# Minibinder design against a Micromonosporaceae DUF4365 domain-containing protein

Target sequence: MAETWQKEQISRAFVHANVASAQEGMTIGDWDVDKDGVDVTIRKGGLMVDIQLKCTQALPRVGDHHTFDLDIPTYNKLRVVERCAPGYLVVIVVPPDIDKWLSHELEHTVMRCVGFYGCIQGSPEVSNQATISIKMPITNRFDRDALAMMMEHSRHKTLGLPWGLMA

Starting binder: MLNFSEKNKEKMREYIKDYKEFKKGKIPASEEFEIFLEVLGIVHGFTDEEIERLKNRPRSEKELERYFENIYYIVKEILR

Computed backbone of the complex, before any changes:
């Protein structure tokens, strides 16, 4: 059974790999610097994206969404609109067997991580729950394309422009 | 990859100096904001209209400090 600190390490490595391979040049800041619901900030040319990172060994699917049970304190920090950068929940899924996390082959190494994301900024206050189920579309795959989209979101937020269908 | 003019690099050096004074408490956030906007425009290539939008958005001092710090690290990397 994988320990919490092991899951943190592998999920951070996956984020680093995606940031390092981003074609437009992104950097990743120090982990755990901001205590207000941000594990790390990713930067591109002055734009910022804030990430709350979670790692799980099982992520349920209901129809066209994955669901993740997020603790209420984190939900309340992440739903705040008055931030200078967009805040995203990123959930990385790893195999139950730690021996399957990395496969070292002759010409490459396979990292068996898959990630999904959601943005809950502006979501309503809720009461009397220890957790809240967050729905993330199955198409919200965390990868280099997601990072590029998140930076465009950051550009809109920086400029005070709408984001989403009205953009 | 991006090439910046010597005039723009000099503005970036001025920003580094001013940011250090801001962190020491020797200039207020309102004064740092003026040079911040100039450098932010250089780094992102924002139009004059986009810079004007940035001037008019309300921000807390905590938010401003975060923006200033972010640009400081980017400018240091550019000038390396």
């Amino acid at each position: 059974m994988a320990e919490t600190w092991q899951k943190e390490q592998i999920s951070r490595a996956f984020v680093h790999a995606n940031v390092a391979s981003a074609q437009e040049g992104m950097t990743i800041g120090d982990w755990d610097v901001d205590k207000d619901g941000v594990d790390v900030t990713i930067r591109k040319g002055g734009l910022m994206v804030d990430i709350q990172l979670k790692c799980t060994q099982a992520l349920p699917r209901v129809g066209d969404h994955h669901t993740f049970d997020l603790d209420i304190p984190t939900y309340n920090k992440l739903r705040v609109v008055e931030r200078c950068a967009p805040g995203y929940l990123v959930v990385i899924v790893v195999p139950p067997d730690i021996d399957k996390w990395l496969s070292h082959e002759l010409e490459h190494t396979v990292m068996r991580c898959v990630g999904f994301y959601g943005c809950i900024q502006g979501s309503p206050e809720v009461s009397n729950q220890a957790t809240i189920s967050i729905k993330m579309p199955i198409t919200n795959r965390f990868d280099r394309d997601a990072l590029a989209m998140m930076m465009e979101h950051s550009r809109h937020k920086t400029l005070g422009l709408p984001w989403g269908l009205m953009a | 990859m991006l090439n910046f003019s010597e005039k723009n690099k000099e503005k970036m050096r001025e920003y580094i100096k001013d940011y250090k004074e801001f962190k020491k408490g020797k200039i207020p956030a309102s004064e740092e904001f003026e040079i911040f906007l100039e450098v932010l425009g250089i780094v992102h290539g924002f139009t004059d209209e986009e810079i004007e939008r940035l001037k008019n958005r309300p921000r807390s001092e905590k938010e401003l400090e975060r923006y200033f710090e972010n640009i400081y690290y980017i400018v240091k990397e550019i000038l390396r």

All structures and binding effects described here were computed, not measured.

## Binder helices 3 and 4 and the loop at position 46

Step 1 combined Leu54Val and Tyr67His in the binder. Leu54, in helix 3, grazed the target's Thr158 and Leu159. Tyr67, in helix 4, rested against target Met48 and Cys84 and hydrogen-bonded to the Cys84 backbone. The variant ranked better and became the incumbent, the best design so far. Both new residues kept the same neighbors, though His67 lacked the hydrogen bond. Binder Arg66 gained a salt bridge to target Asp36, which may have helped, while binder Arg57 neared the like-charged target Lys157.

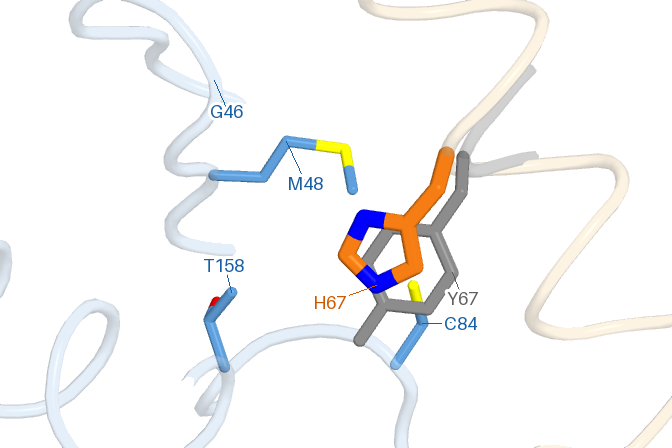
Tyr67His near target Gly46, Met48, Cys84 and Thr158, with the old side chain gray, the new one orange and target residues blue. Here and below, any dashes link polar atoms that lie close in one sampled model; the description keeps to bonds found in a majority of the models.

Step 2 tried Phe46Arg and Glu50Arg. Phe46, in a loop, and Glu50, in helix 3, both touched the target's Leu159, and Glu50 formed a salt bridge with target Arg155. The pair was predicted to be strongly deleterious. No reliable binding position emerged, plausibly because two positive charges now faced an arginine and a leucine.

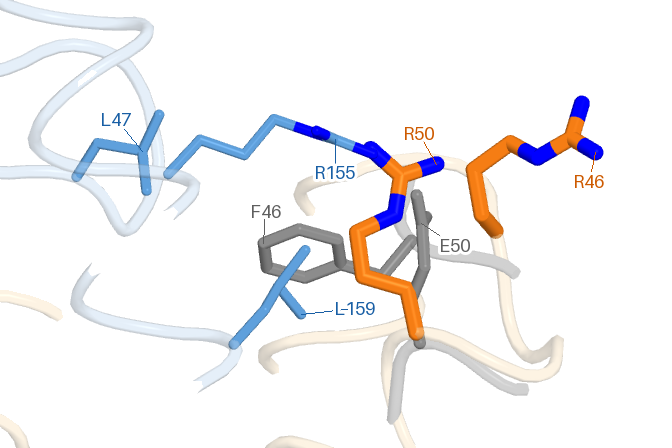
Phe46Arg and Glu50Arg in the earlier pose, with target Leu47, Arg155 and Leu159.

Step 3 made Arg66Leu and Ile74Tyr in helix 4. Arg66 formed salt bridges with the target's Asp36 and Asp50, hydrogen-bonded to its Thr41 and lay against its Met48 and Cys84. Ile74 touched target Gly45. The result ranked worse. Tyr74 reached target Gly45 and Gly46, but Leu66 only brushed target Glu82 and Cys84. Losing the arginine's polar network was the likelier cost.

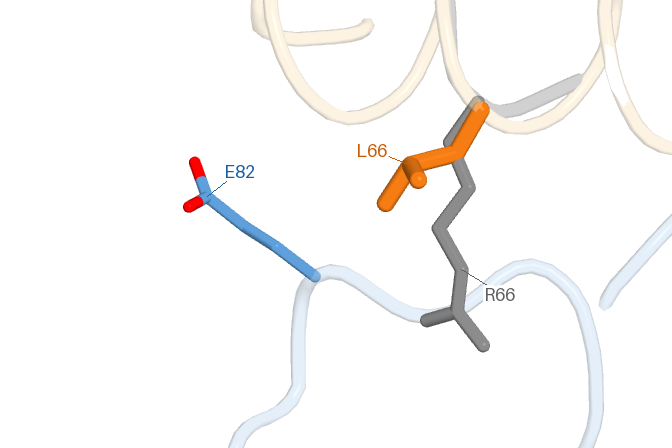
Arg66Leu beside target Glu82.

Step 4 paired Arg66Trp, at the center of that network, with Asn70Asp. Asn70, also in helix 4, hydrogen-bonded to the target's Arg43 and touched its Met48. This design was expected to be a much weaker binder. Its pose shifted, leaving Trp66 against target Arg83, and Asp70 paired with target Lys35 but close to target Asp50. Removing a positive charge and adding a negative one probably suited this acidic spot poorly.

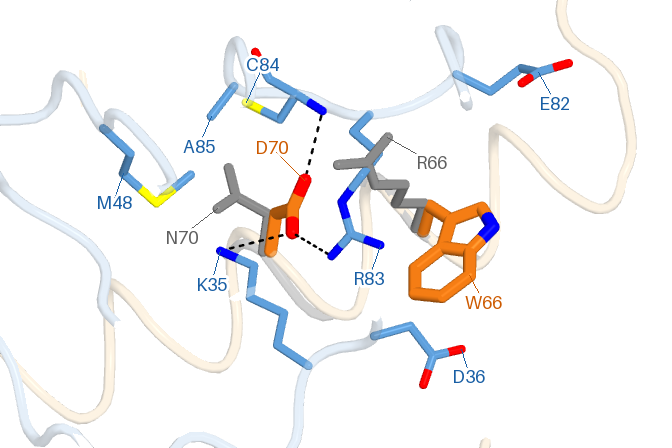
Arg66Trp and Asn70Asp among target Lys35, Asp36, Met48, Arg83 and Cys84.

In step 5 the mutations were Phe46Leu and Arg59Ser. Phe46 leaned on the target's Leu159, while the loop residue Arg59 hydrogen-bonded to the backbone of target Thr158. The variant ranked far worse and could not be placed reliably on the target. Either smaller side chain may have fallen short of its partner.

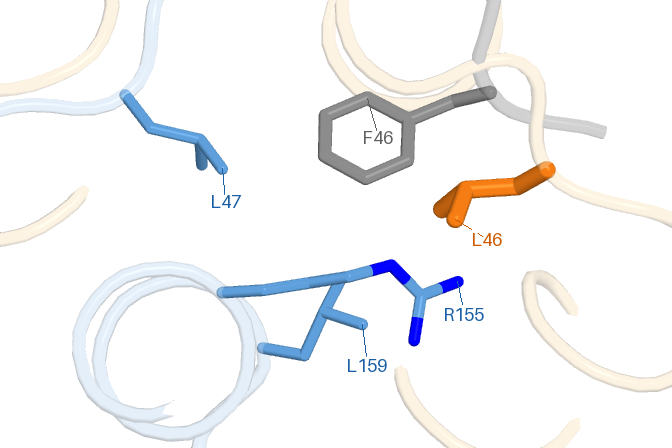
Phe46Leu with target Leu47, Arg155 and Leu159.

## The binder's interface arginines

Step 6 introduced Arg53Glu and Arg57His. Arg53, in helix 3, touched the target's Leu159 and Leu161 and hydrogen-bonded to the Leu159 backbone. Arg57, in the following loop, touched target Gly160 and bonded to the backbone of target Lys157. Together the mutations were predicted to be deleterious. Glu53 scarcely reached Leu159, and His57 kept only Gly160. The lost backbone bonds and leucine contacts may explain the decline.

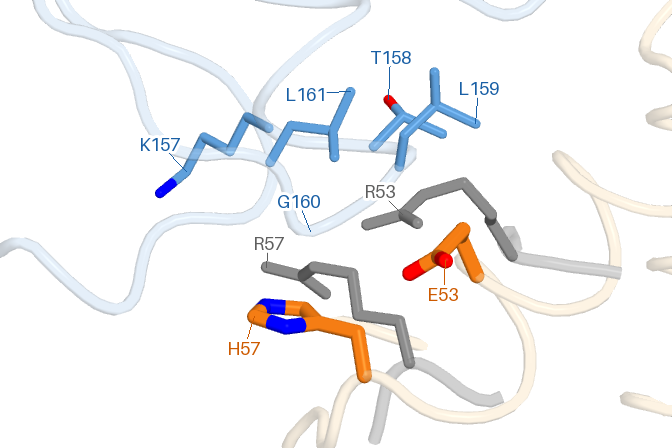
Arg53Glu and Arg57His along target residues Lys157 to Leu161.

Step 7 joined Phe46Leu with Arg66Tyr, replacing the ring on the target's Leu159 and the arginine between its Asp36 and Asp50. A much weaker binder was expected, and the modelled placement was uncertain. Tyrosine cannot supply those salt bridges, though Leu46 may have shared the blame.

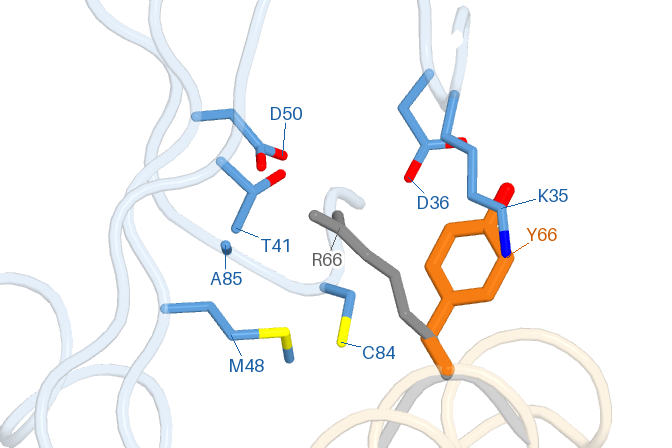
Arg66Tyr in the earlier pose, with target Asp36, Thr41, Met48, Asp50 and Cys84.

Step 8 tested Arg59Tyr and Arg66Met, at the residues bonding to the target's Thr158 backbone and its aspartates, respectively. The design ranked far worse, with no dependable binding position. Methionine is long and flexible but uncharged, so, as with the other replacements of Arg66, the missing charge was a plausible cause. None of those replacements was tested alone.

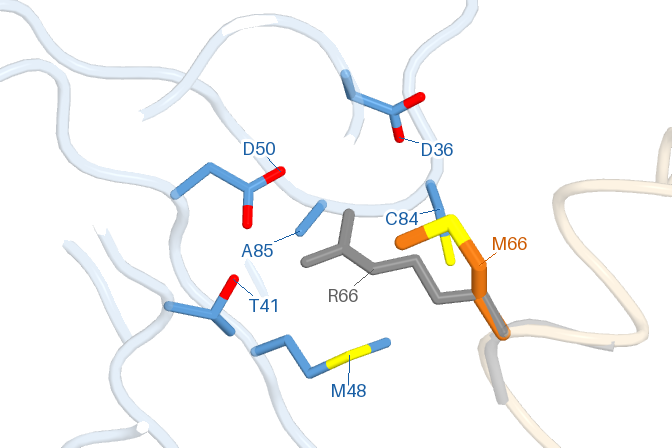
Arg66Met in the earlier pose, with target Asp36, Thr41, Met48, Asp50 and Cys84.

## Around the target's Gly45 loop

Step 9 was the single mutation Ile74Ala, at the residue resting on the target's Gly45. It was predicted to be deleterious. Ala74 only skimmed target Gly45 and Gly46. Farther away, binder Arg53 lost touch with target Leu159, binder Glu63 left target Cys84, and binder Arg66 approached the like-charged target Arg83. These distant shifts may have mattered more than the lost bulk.

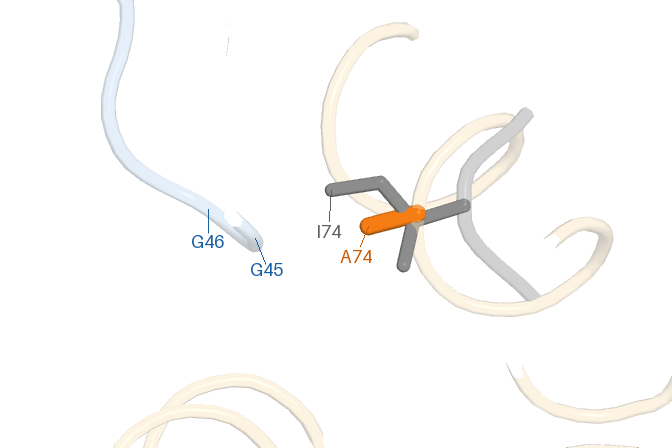
Ile74Ala opposite target Gly45 and Gly46.

Step 10 brought His44Glu and Arg57Gln. His44, in helix 2, touched the target's Leu47. Arg57 bonded to the backbone of target Lys157 but sat near its positive charge. The variant was expected to be a much stronger binder and became the incumbent. Glu44 kept Leu47 and hydrogen-bonded to the backbone of target Gly46, while Gln57 lay against target Leu159 and Gly160. The new bond, relief of charge repulsion, or both could account for the gain.

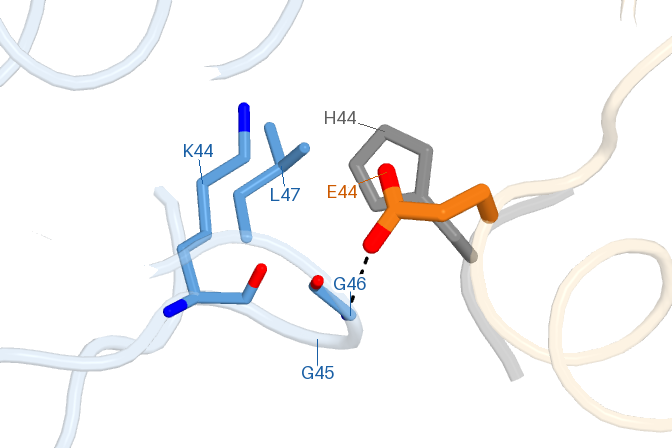
His44Glu beside target Lys44, Gly45, Gly46 and Leu47.

Step 11 made Glu77Asn, at a helix 4 residue with no lasting target contact. It ranked worse. Asn77 was equally detached, binder Ile74 lost contact with target Arg43, and binder Arg66 gained one with target Met48. The contacts offered no clear explanation.

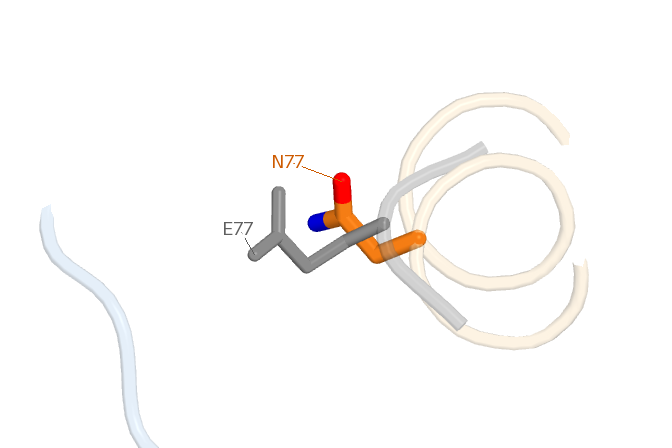
Glu77Asn, with no target residue close enough to draw.

## Helix 3 and the opposing face of helix 4

Step 12 tried Arg53Val, where the incumbent's arginine lay along the target's Leu159 and Leu161. The mutation was predicted to be strongly deleterious, and the binder found no well-defined position. Short, branched valine probably could not span these leucines, and it is also less suited to a helix.

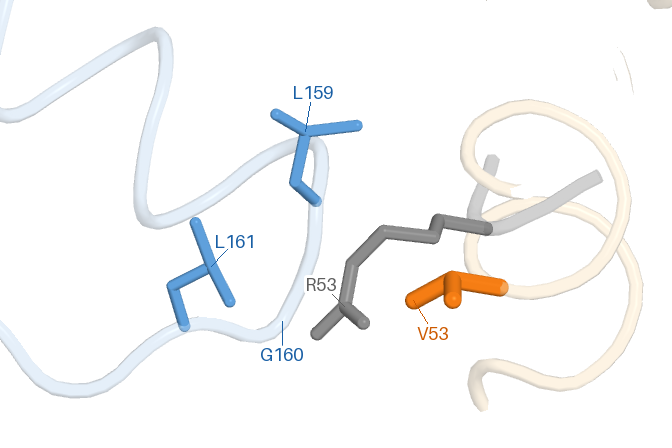
Arg53Val facing target Leu159, Gly160 and Leu161.

Step 13 replaced the same leucine-contacting arginine with Arg53Tyr. This variant ranked worse, though by less than the valine. Tyr53 retained both target leucines, so nonpolar contact alone seemed insufficient. Arginine's flexible reach and ability to donate hydrogen bonds to backbone carbonyls may have set it apart.

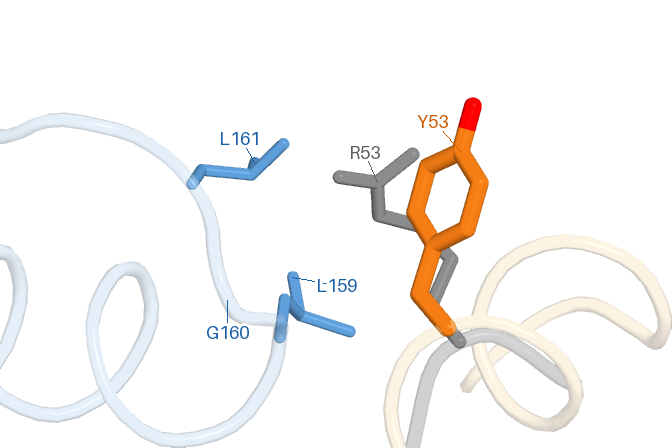
Arg53Tyr facing target Leu159, Gly160 and Leu161.

Step 14 made Ile74Gly, removing a side chain that now touched the target's Arg43 and Gly45. The mutation was predicted to be beneficial, and the variant became the incumbent. Gly74 hardly met Gly45, but binder Asn70 exchanged a backbone bond with target Gly45 for one with target Leu47. Binder Phe46 gained target Arg155 and binder Arg66 gained target Met48, while binder Arg53 lost its packing with target Leu159. The interface may have settled differently, but size alone was no explanation, since alanine had ranked worse in an earlier incumbent.

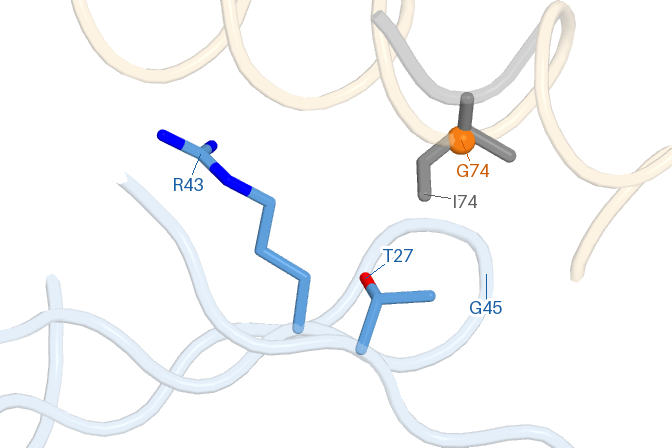
Ile74Gly near target Thr27, Arg43 and Gly45.

Step 15 combined Glu50Lys and Glu63Arg. Glu50 formed the salt bridge with the target's Arg155, and Glu63, in helix 4, touched target Cys84. The design was expected to be a much weaker binder. Arg63 kept Cys84, but Lys50 put a positive charge beside Arg155. Binder Arg59 and Lys62 also lost their bonds to target Thr158 and Asp36, respectively. As in step 2, charge reversal at position 50 was the leading suspect.

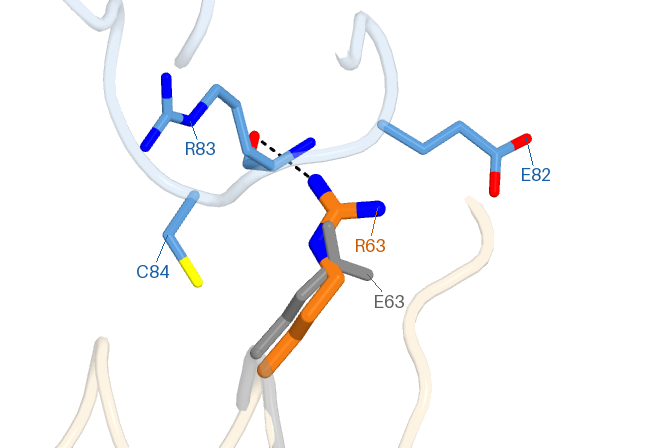
Glu63Arg beside target Glu82, Arg83 and Cys84.

## What this target wants from a binder

The best design came from step 14 and carried His44Glu, Leu54Val, Arg57Gln, Tyr67His and Ile74Gly. It ranked far better than the start, with a confidently predicted interface.

Its sequence: MLNFSEKNKEKMREYIKDYKEFKKGKIPASEEFEIFLEVLGIVEGFTDEEIERVKNQPRSEKELERHFENIYYGVKEILR

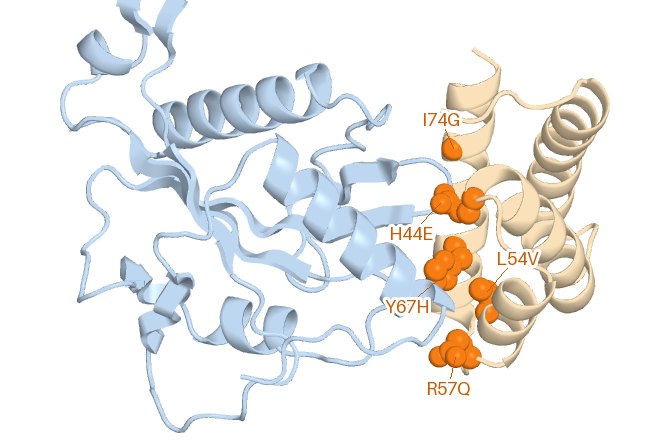
The final complex, with the target pale blue, the binder pale orange and side chains that differ from the start as orange spheres.

Along the target's Arg155 to Leu161 stretch, the predictions favored aromatic Phe46, acidic Glu50, neutral Gln57, and long Arg53 and Arg59 side chains that reach the backbone. On helix 4, they favored Arg66 against target Asp50 and Thr41, neutral Asn70 against target Arg43, and His67 on target Met48 and Cys84. Around the target's Gly45 loop, they favored Glu44 as a hydrogen-bond acceptor and glycine at binder position 74.

The predictions argued against positive charge at binder position 50, uncharged residues at 66, and replacing Phe46, Arg53, Arg59 or Glu77. Only positions 53, 74 and 77 were changed on their own, so the other preferences remain inferences from paired mutations.